Mutational analysis of a minibinder against a bacterial OsmC family protein

The site on this bacterial OsmC family protein poses two chemical problems at once. An exposed strand edge needs backbone hydrogen-bond partners, while the largely nonpolar surface between the sheet and nearby helices needs side chains of complementary shape. The starting 73-residue minibinder meets the edge with a strand and the adjoining surface with a long helix. All structures here are predicted, and every binding outcome is computed from them rather than measured.

Target sequence: MTQIGRYGHMMRVSITSAKVHVTGHFHAEGSVLGQTIEGRCDGFETQLEVTSDEPPERLAGVIRNAENGCYIMQTIRHPVPVQTEVTVNGASFDLNAYPPPKRGS

Starting binder sequence: FLHFRKSVRETAEAEWIAPPDPGASDEEKLLRAMRAIPEFYSSAKIEVIGRATREMNKAIAEAGKRELEAARQ

Backbone model:
């Protein structure tokens, strides 16, 4: 009994195109010799343009999955721990044993 | 030590156009879009981050060069 709905779908079809514009805002500051360099992302803006004959409910699901399933965007929105290991000439290197010059000293 | 600050604004765009595939069912076309749209959406963000990284690395190198020159005085 699934075939009755097919007469209503002759007009559809699918998503024919999509375009995204992404803008990112960043800054860096500090001193190289003072070892205080810091780079940061200050924000993103995205604009998604979709051309489709799909019903709005289905389009919303596709767009939501694209946004929420984007690992890059979720990483930006939800900071995660970072573990770093360093070796120098094959040996473990403890960066914290050599702190930068103190600010104001 | 000389302190520097630089702000960078990067913009990228990406576009996906459904391929002409007269043999594909409507369901197959939708599935392709559902798979493709997240990928091109992600790639634009990666490109923005990559451009910003390159610009910031250049700015840091230039700032370091100025710092070294100033320290030699």
């Amino acid at each position: 009994m699934t075939q009755i709905g097919r007469y209503g779908h002759m007009m559809r079809v699918s998503i024919t195109s999509a375009k995204v514009h992404v803008t990112g805002h960043f800054h860096a500051e500090g001193s190289v010799l003072g070892q205080t360099i810091e780079g940061r992302c200050d924000g993103f803006e995205t604009q998604l343009e979709v051309t489709s004959d799909e019903p709005p409910e289905r389009l919303a699901g596709v767009i939501r999955n694209a946004e929420n399933g984007c690992y890059i965007m979720q990483t930006i929105r939800h900071p995660v721990p970072v573990q770093t290991e360093v070796t120098v000439n094959g040996a473990s290197f403890d960066l914290n044993a050599y702190p930068p010059p103190k600010r104001g000293s | 030590f000389l302190h520097f600050r630089k702000s960078v604004r990067e913009t990228a765009e990406a576009e996906w156009i459904a391929p002409p595939d007269p043999g594909a069912s409507d369901e197959e076309k939708l599935l392709r879009a559902m798979r493709a749209i997240p990928e091109f959406y992600s790639s634009a963000k990666i490109e923005v981050i990559g451009r910003a990284t390159r610009e910031m690395n250049k700015a840091i190198a230039e700032a370091g060069k100025r710092e070294l020159e100033a320290a030699r005085q």

Each step applies mutations to the parent, the best binder so far. Mutated residues always belong to the binder.

Step 1. Asp26→Glu with Ile49→Phe leaves predicted binding about the same. Both lie in the helix, where position 26 trades packing against target Val13 for a salt bridge to target Arg12. Phe49 keeps the contact with target Phe44 and also reaches target Phe26 and Ile76, while binder Thr11 loses its hydrogen bond to target Thr23. The starting design remains the parent.

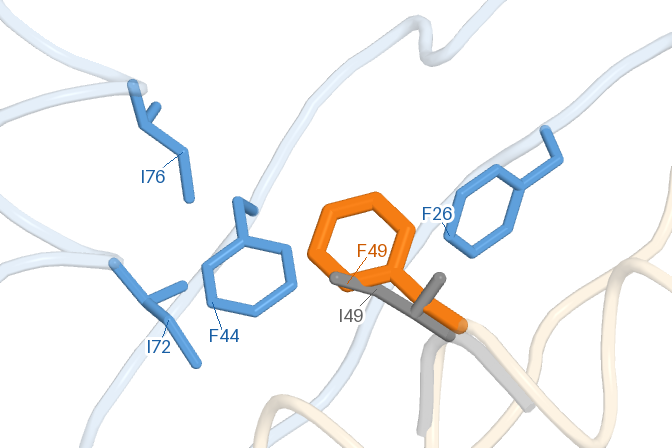
Ile49→Phe beside target Phe26, Phe44, Ile72 and Ile76, with the old side chain gray, the new one orange and target residues blue. The close-ups each come from a single predicted structure, whose polar contacts are dashed; the text follows the consensus of the predictions, so the two can differ.

Step 2. Glu10→Ile with Lys45→Phe gives a predicted gain. Strand position 10 keeps its backbone hydrogen bond to target Gly24. In the helix, Lys45 lies against target Val22, Cys70 and Met73, whereas Phe45 contacts target Val22, Phe44, Thr46, Ile72, Met73 and Ile76. An aromatic ring plausibly suits this hydrophobic pocket better than a charged amine, although neither mutation is tested alone. Both are carried forward.

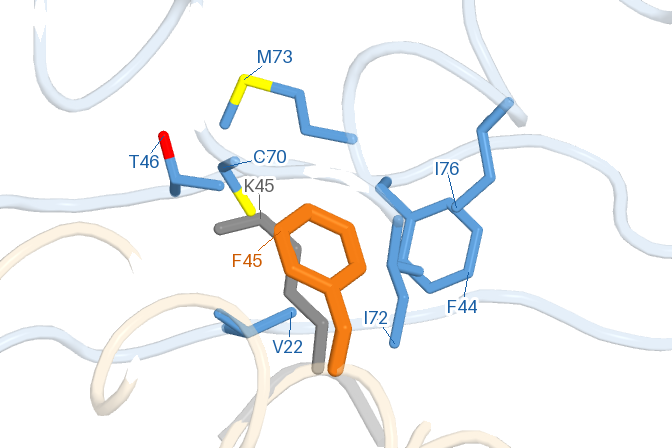
Lys45→Phe among target Val22, Phe44, Thr46, Ile72, Met73 and Ile76.

Step 3. Ser7→Met, Ile10→Phe, Met34→Gln and Met56→Val are together neutral in the calculation. The strand mutations at 7 and 10 add no contact. In the helix, Gln34 gains a hydrogen bond to target Asn65, but the shorter Val56 retains target Ala28 while losing target Phe26 and His27. These effects may cancel, and the parent stays.

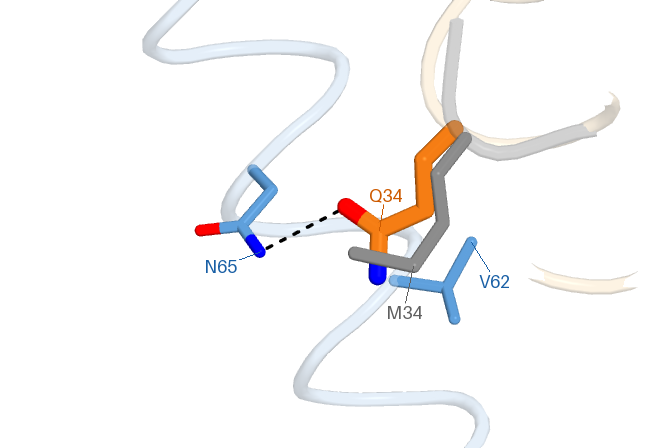
Met34→Gln beside target Val62 and Asn65.

Step 4. Phe1→Asn, Ser42→Asn, Glu67→Pro and Leu68→Met produce no clear change in expected affinity. Asn42, in the helix, hydrogen-bonds to the backbone of target Ile72. Meanwhile, positions 1, 67 and 68 at the binder's ends largely release the target loop from Ser31 to Gly34. Those contacts may be dispensable, or the new bond may compensate. The mutations are dropped.

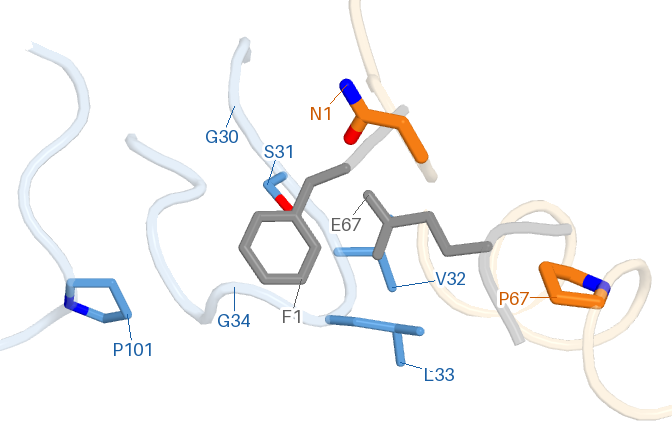
Phe1→Asn and Glu67→Pro near target Gly30 to Gly34 and Pro101.

Step 5. Arg9→Glu with Lys29→Arg is predicted to bind about as well as the parent, which is retained. Strand position 9 rests on target Thr23 and His25 with either charge, suggesting that charge matters little there. Helix position 29 goes from grazing target Arg12 and Val13 to having no persistent partner.

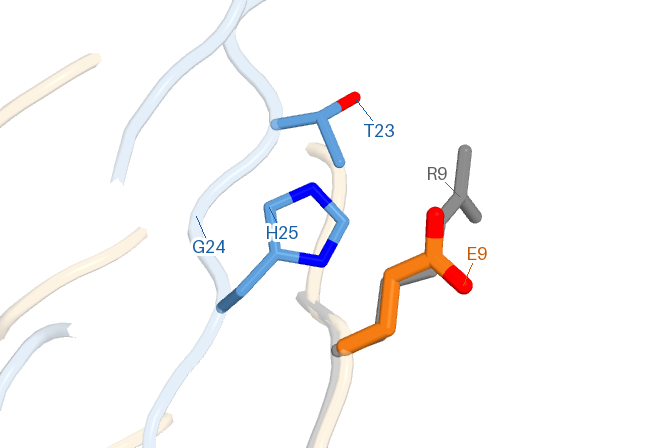
Arg9→Glu beside target Thr23, Gly24 and His25.

Step 6. Glu27→Asp, Phe40→Met, Ala44→Leu and Ile46→Thr, all in the helix, are expected to enhance affinity. Asp27 forms a salt bridge to target Arg58 that glutamate lacks. Leu44 covers target Val20 as well as Val22, alanine's partner, and Met40 keeps target Ala18 and Val20 while leaving Lys19. Thr46 mostly withdraws from target Ile72. Charge pairing and fuller coverage of the valines may both help, but their shares are unresolved. All four mutations enter the parent.

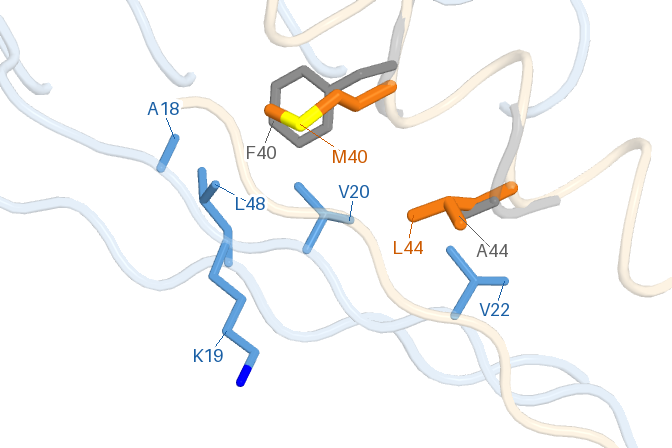
Phe40→Met and Ala44→Leu beside target Ala18, Lys19, Val20, Val22 and Leu48.

Step 7. Glu13→Tyr with Leu30→Phe makes little computed difference. On the strand, Tyr13 still lies against target His21 but forfeits the hydrogen bond to it and the salt bridge to target Lys19. On the helix, Phe30 exchanges target Ile15 for Glu54 and Arg58 while keeping Val62. Neither mutation is adopted.

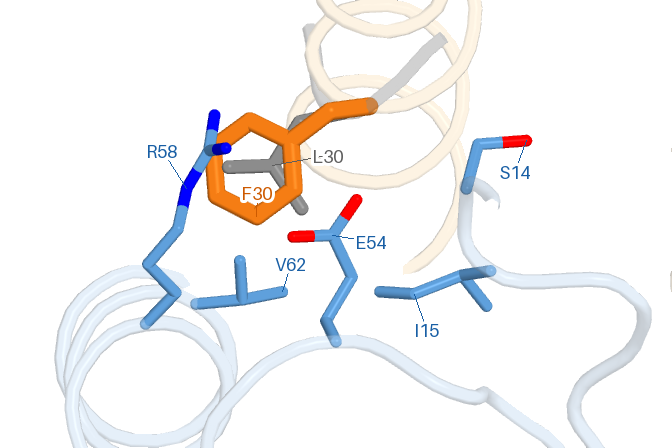
Leu30→Phe near target Ile15, Glu54, Arg58 and Val62.

Step 8. Ala18→Ile, Asp27→Gln, Ser42→Leu and Glu67→Trp give a predicted loss. Contacts at 18 and 42 change little, but neutral Gln27 loses the salt bridge to target Arg58. Trp67 touches only target Leu33, giving up glutamate's hydrogen bonds to target Ser31 and the backbone of Val32 and Leu33. Binder His3 also separates from target Glu29. The combined polar losses may be responsible, and the set is discarded.

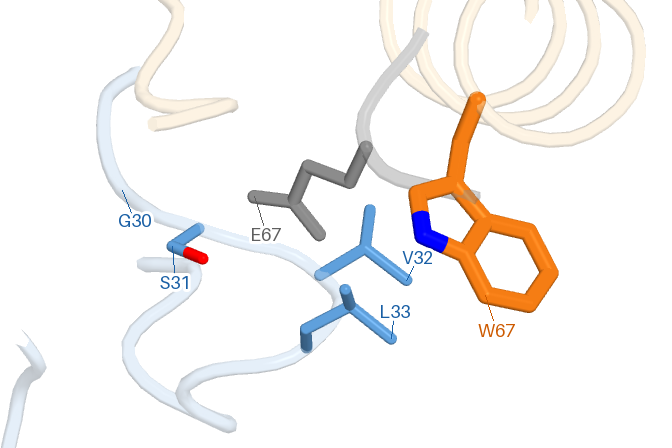
Glu67→Trp beside target Gly30, Ser31, Val32 and Leu33.

Step 9. Ser7→Tyr with Arg9→Glu is neither favored nor disfavored by the calculation. Tyr7 settles against target His27, which serine only brushes, and Glu9 keeps arginine's partners. Nearby, binder Arg5 loses target His27 and binder Val8 loses target Phe26, so strand packing seems merely redistributed. The parent is unchanged.

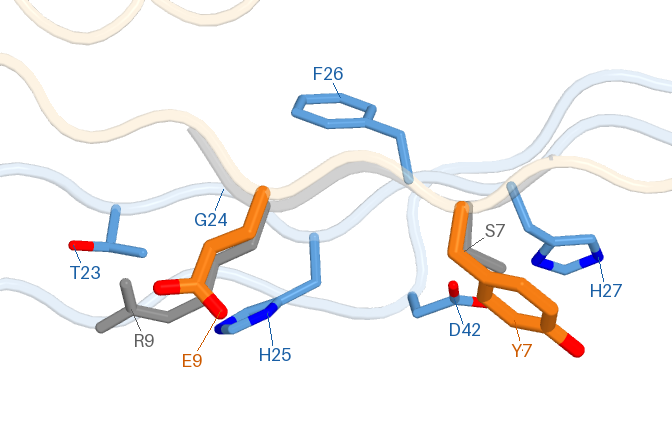
Ser7→Tyr and Arg9→Glu along target Thr23 to His27.

Step 10. Phe1→Lys, Asp27→Asn, Pro38→Ile and Glu67→Leu leave modelled affinity level. Ile38, in the helix, adds target Gly69 to proline's contact with target Ala66. Position 1 disengages, and both the salt bridge at 27 and the hydrogen bonds at 67 disappear. Losing those polar interactions is therefore not always costly, which qualifies the reading of step 8. The parent stands.

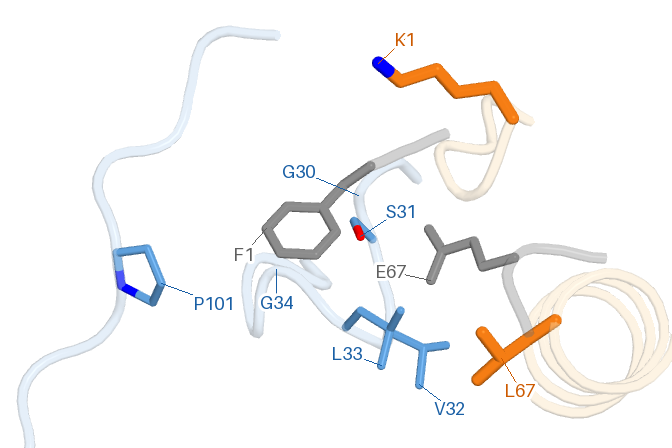
Phe1→Lys and Glu67→Leu near target Gly30 to Gly34 and Pro101.

Step 11. Arg9→Glu with Met40→Arg brings no appreciable predicted change. Glu9 again preserves its contacts. Arg40 stays on target Val20, perhaps through its aliphatic stem, but leaves target Ala18, and binder Glu13 loses its salt bridge to target Lys19. The pair is not kept.

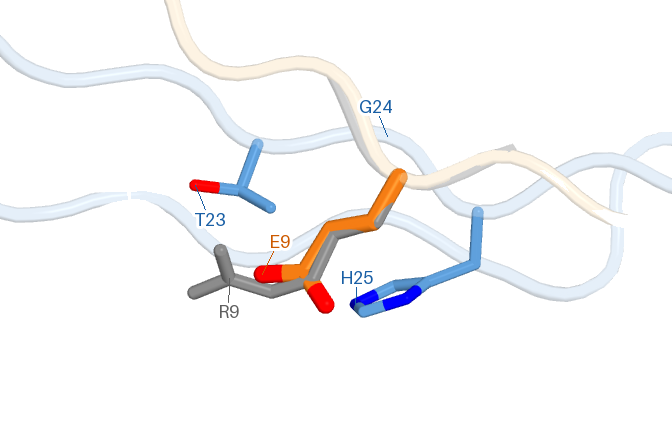
Arg9→Glu with target Thr23, Gly24 and His25.

Step 12. Ser42→Asn, Phe45→Tyr, Glu67→Phe and Leu68→Phe are disfavored by the calculation. Asn42 meets target Cys70, as does Tyr45, which also keeps phenylalanine's partners. Phe67 loses the hydrogen bonds to the target loop, and Phe68 loses target Leu33. A hydroxyl in the hydrophobic pocket could be costly, as could bulky rings beside the loop, but these causes cannot be separated. The parent is retained.

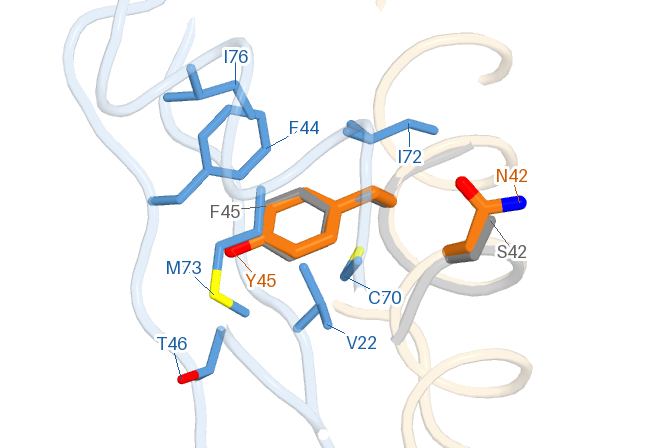
Phe45→Tyr and Ser42→Asn near target Val22, Phe44, Cys70, Ile72 and Met73.

Step 13. With Phe4→Tyr, Ile10→Gln, Thr11→Asn and Trp16→Val, the design is predicted to bind worse. Backbone pairing persists, and Asn11 adds a hydrogen bond to the backbone of target Val22. However, Tyr4, in the loop before the strand, loses packing against target Gly30 and Ile37, while binder Leu30 and Ala33 lose target Ile15. Reduced nonpolar contact may outweigh the added bond. None of the mutations is kept.

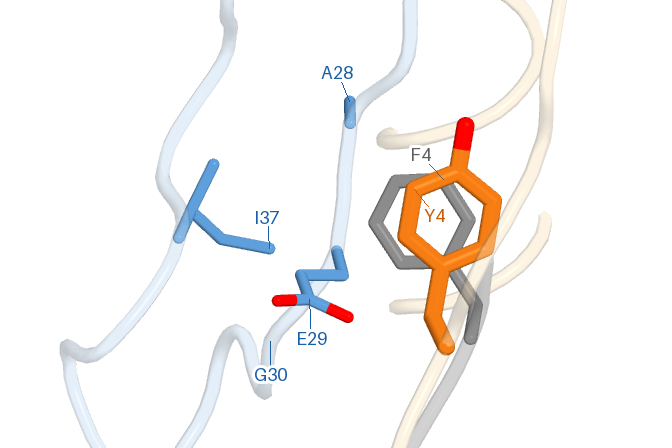
Phe4→Tyr beside target Ala28, Glu29, Gly30 and Ile37.

Step 14. Phe1→Gln with Pro38→Trp is expected to leave affinity much as it is. Gln1 trades packing against target Leu33, Gly34 and Pro101 for a hydrogen bond to target Ser31. Trp38 extends from target Ala66 to Gly69 and Cys70, hydrogen-bonding to the Gly69 backbone. With no net advantage computed, the parent stays.

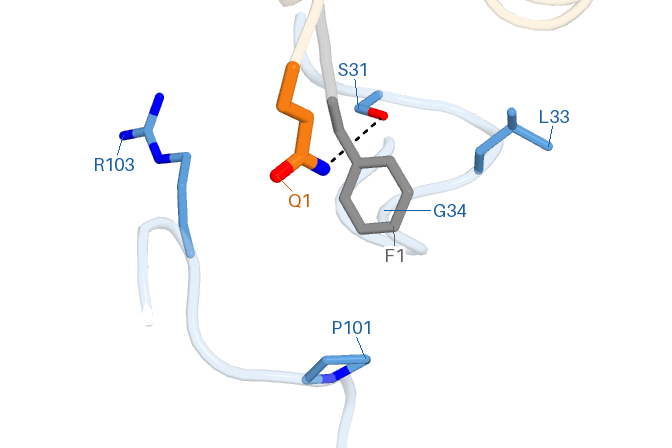
Phe1→Gln near target Ser31, Leu33, Gly34, Pro101 and Arg103.

Step 15. Lys29→Leu with Leu44→Trp causes a large predicted loss. Leu29 nearly loses lysine's contact with target Ser14, and Trp44 keeps target Val22 but loses Val20. The indole may be too bulky where the helix meets the target strand, although these modest contact changes do not by themselves explain so large an effect or assign it to one mutation. Both are rejected.

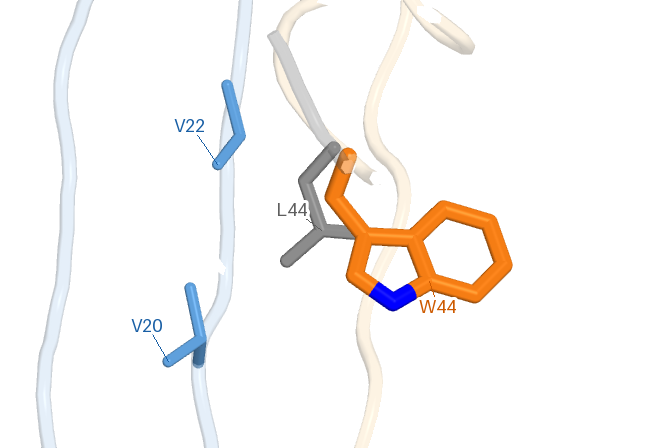
Leu44→Trp beside target Val20 and Val22.

Step 16. Pro38→Gln with Lys65→Glu is favored by the calculation. Gln38 adds target Gly69 and Cys70 to the Ala66 contact, while binder Met34 gains target Ala66 and binder Ile37 gains target Leu48. Removing proline might relax the helix, yet the Ile38 and Trp38 variants show no predicted gain, the latter despite similar contacts. Helix position 65 has no lasting target contact before or after, though its charge reversal could matter. The contacts thus leave the cause open. Both mutations are carried forward.

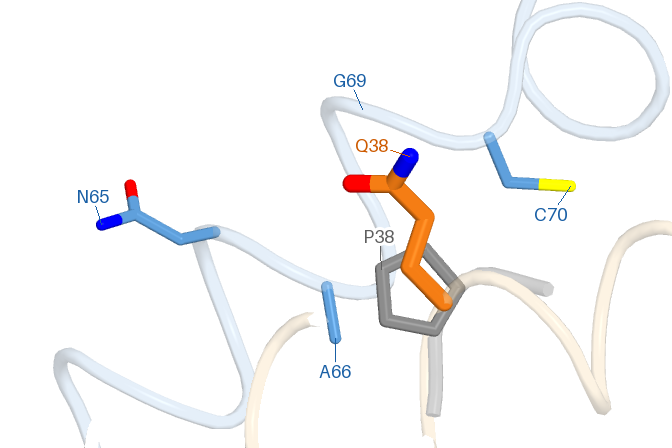
Pro38→Gln beside target Asn65, Ala66, Gly69 and Cys70.

The best design combines the mutations of steps 2, 6 and 16. It is predicted to bind far better than the starting design, and its interface is modelled with confidence.

Final binder sequence: FLHFRKSVRITAEAEWIAPPDPGASDDEKLLRAMRAIQEMYSSLFTEVIGRATREMNKAIAEAGERELEAARQ

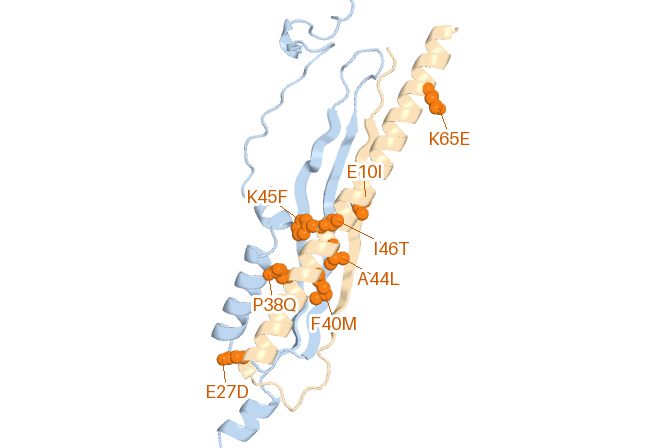
The final complex, with the target pale blue, the binder pale orange and side chains that differ from the start as orange spheres.

The predictions favor a binder whose even-numbered residues from 4 to 18 pair through their backbone with the target edge from Gly30 to Thr16. Binder Phe4 packs at one end, and binder Arg5 and Glu13 form salt bridges to target Glu29 and Lys19. Position 9 accepts either charge.

Along the helix, the favored designs place phenylalanine at 45 in the pocket around target Phe44, Ile72 and Met73, and medium-sized nonpolar side chains at 40 and 44 over target Ala18, Val20 and Val22. Binder Leu30, Met34, Ile37, Val48, Ile49 and Met56 extend this face, and Tyr41 hydrogen-bonds to target Glu67. The best design also carries Asp27 opposite target Arg58, Gln38 against the target helix, Glu65 outside the contact surface and Glu67 at the target loop.

The calculations argue most strongly against tryptophan at 44 paired with leucine at 29. They also disfavor combinations that put aromatic residues at 67, add a hydroxyl to the ring at 4 or 45, or weaken packing around target Ile15. Because mutations are tested in groups, each preference is provisional, and added contacts alone do not ensure a predicted gain.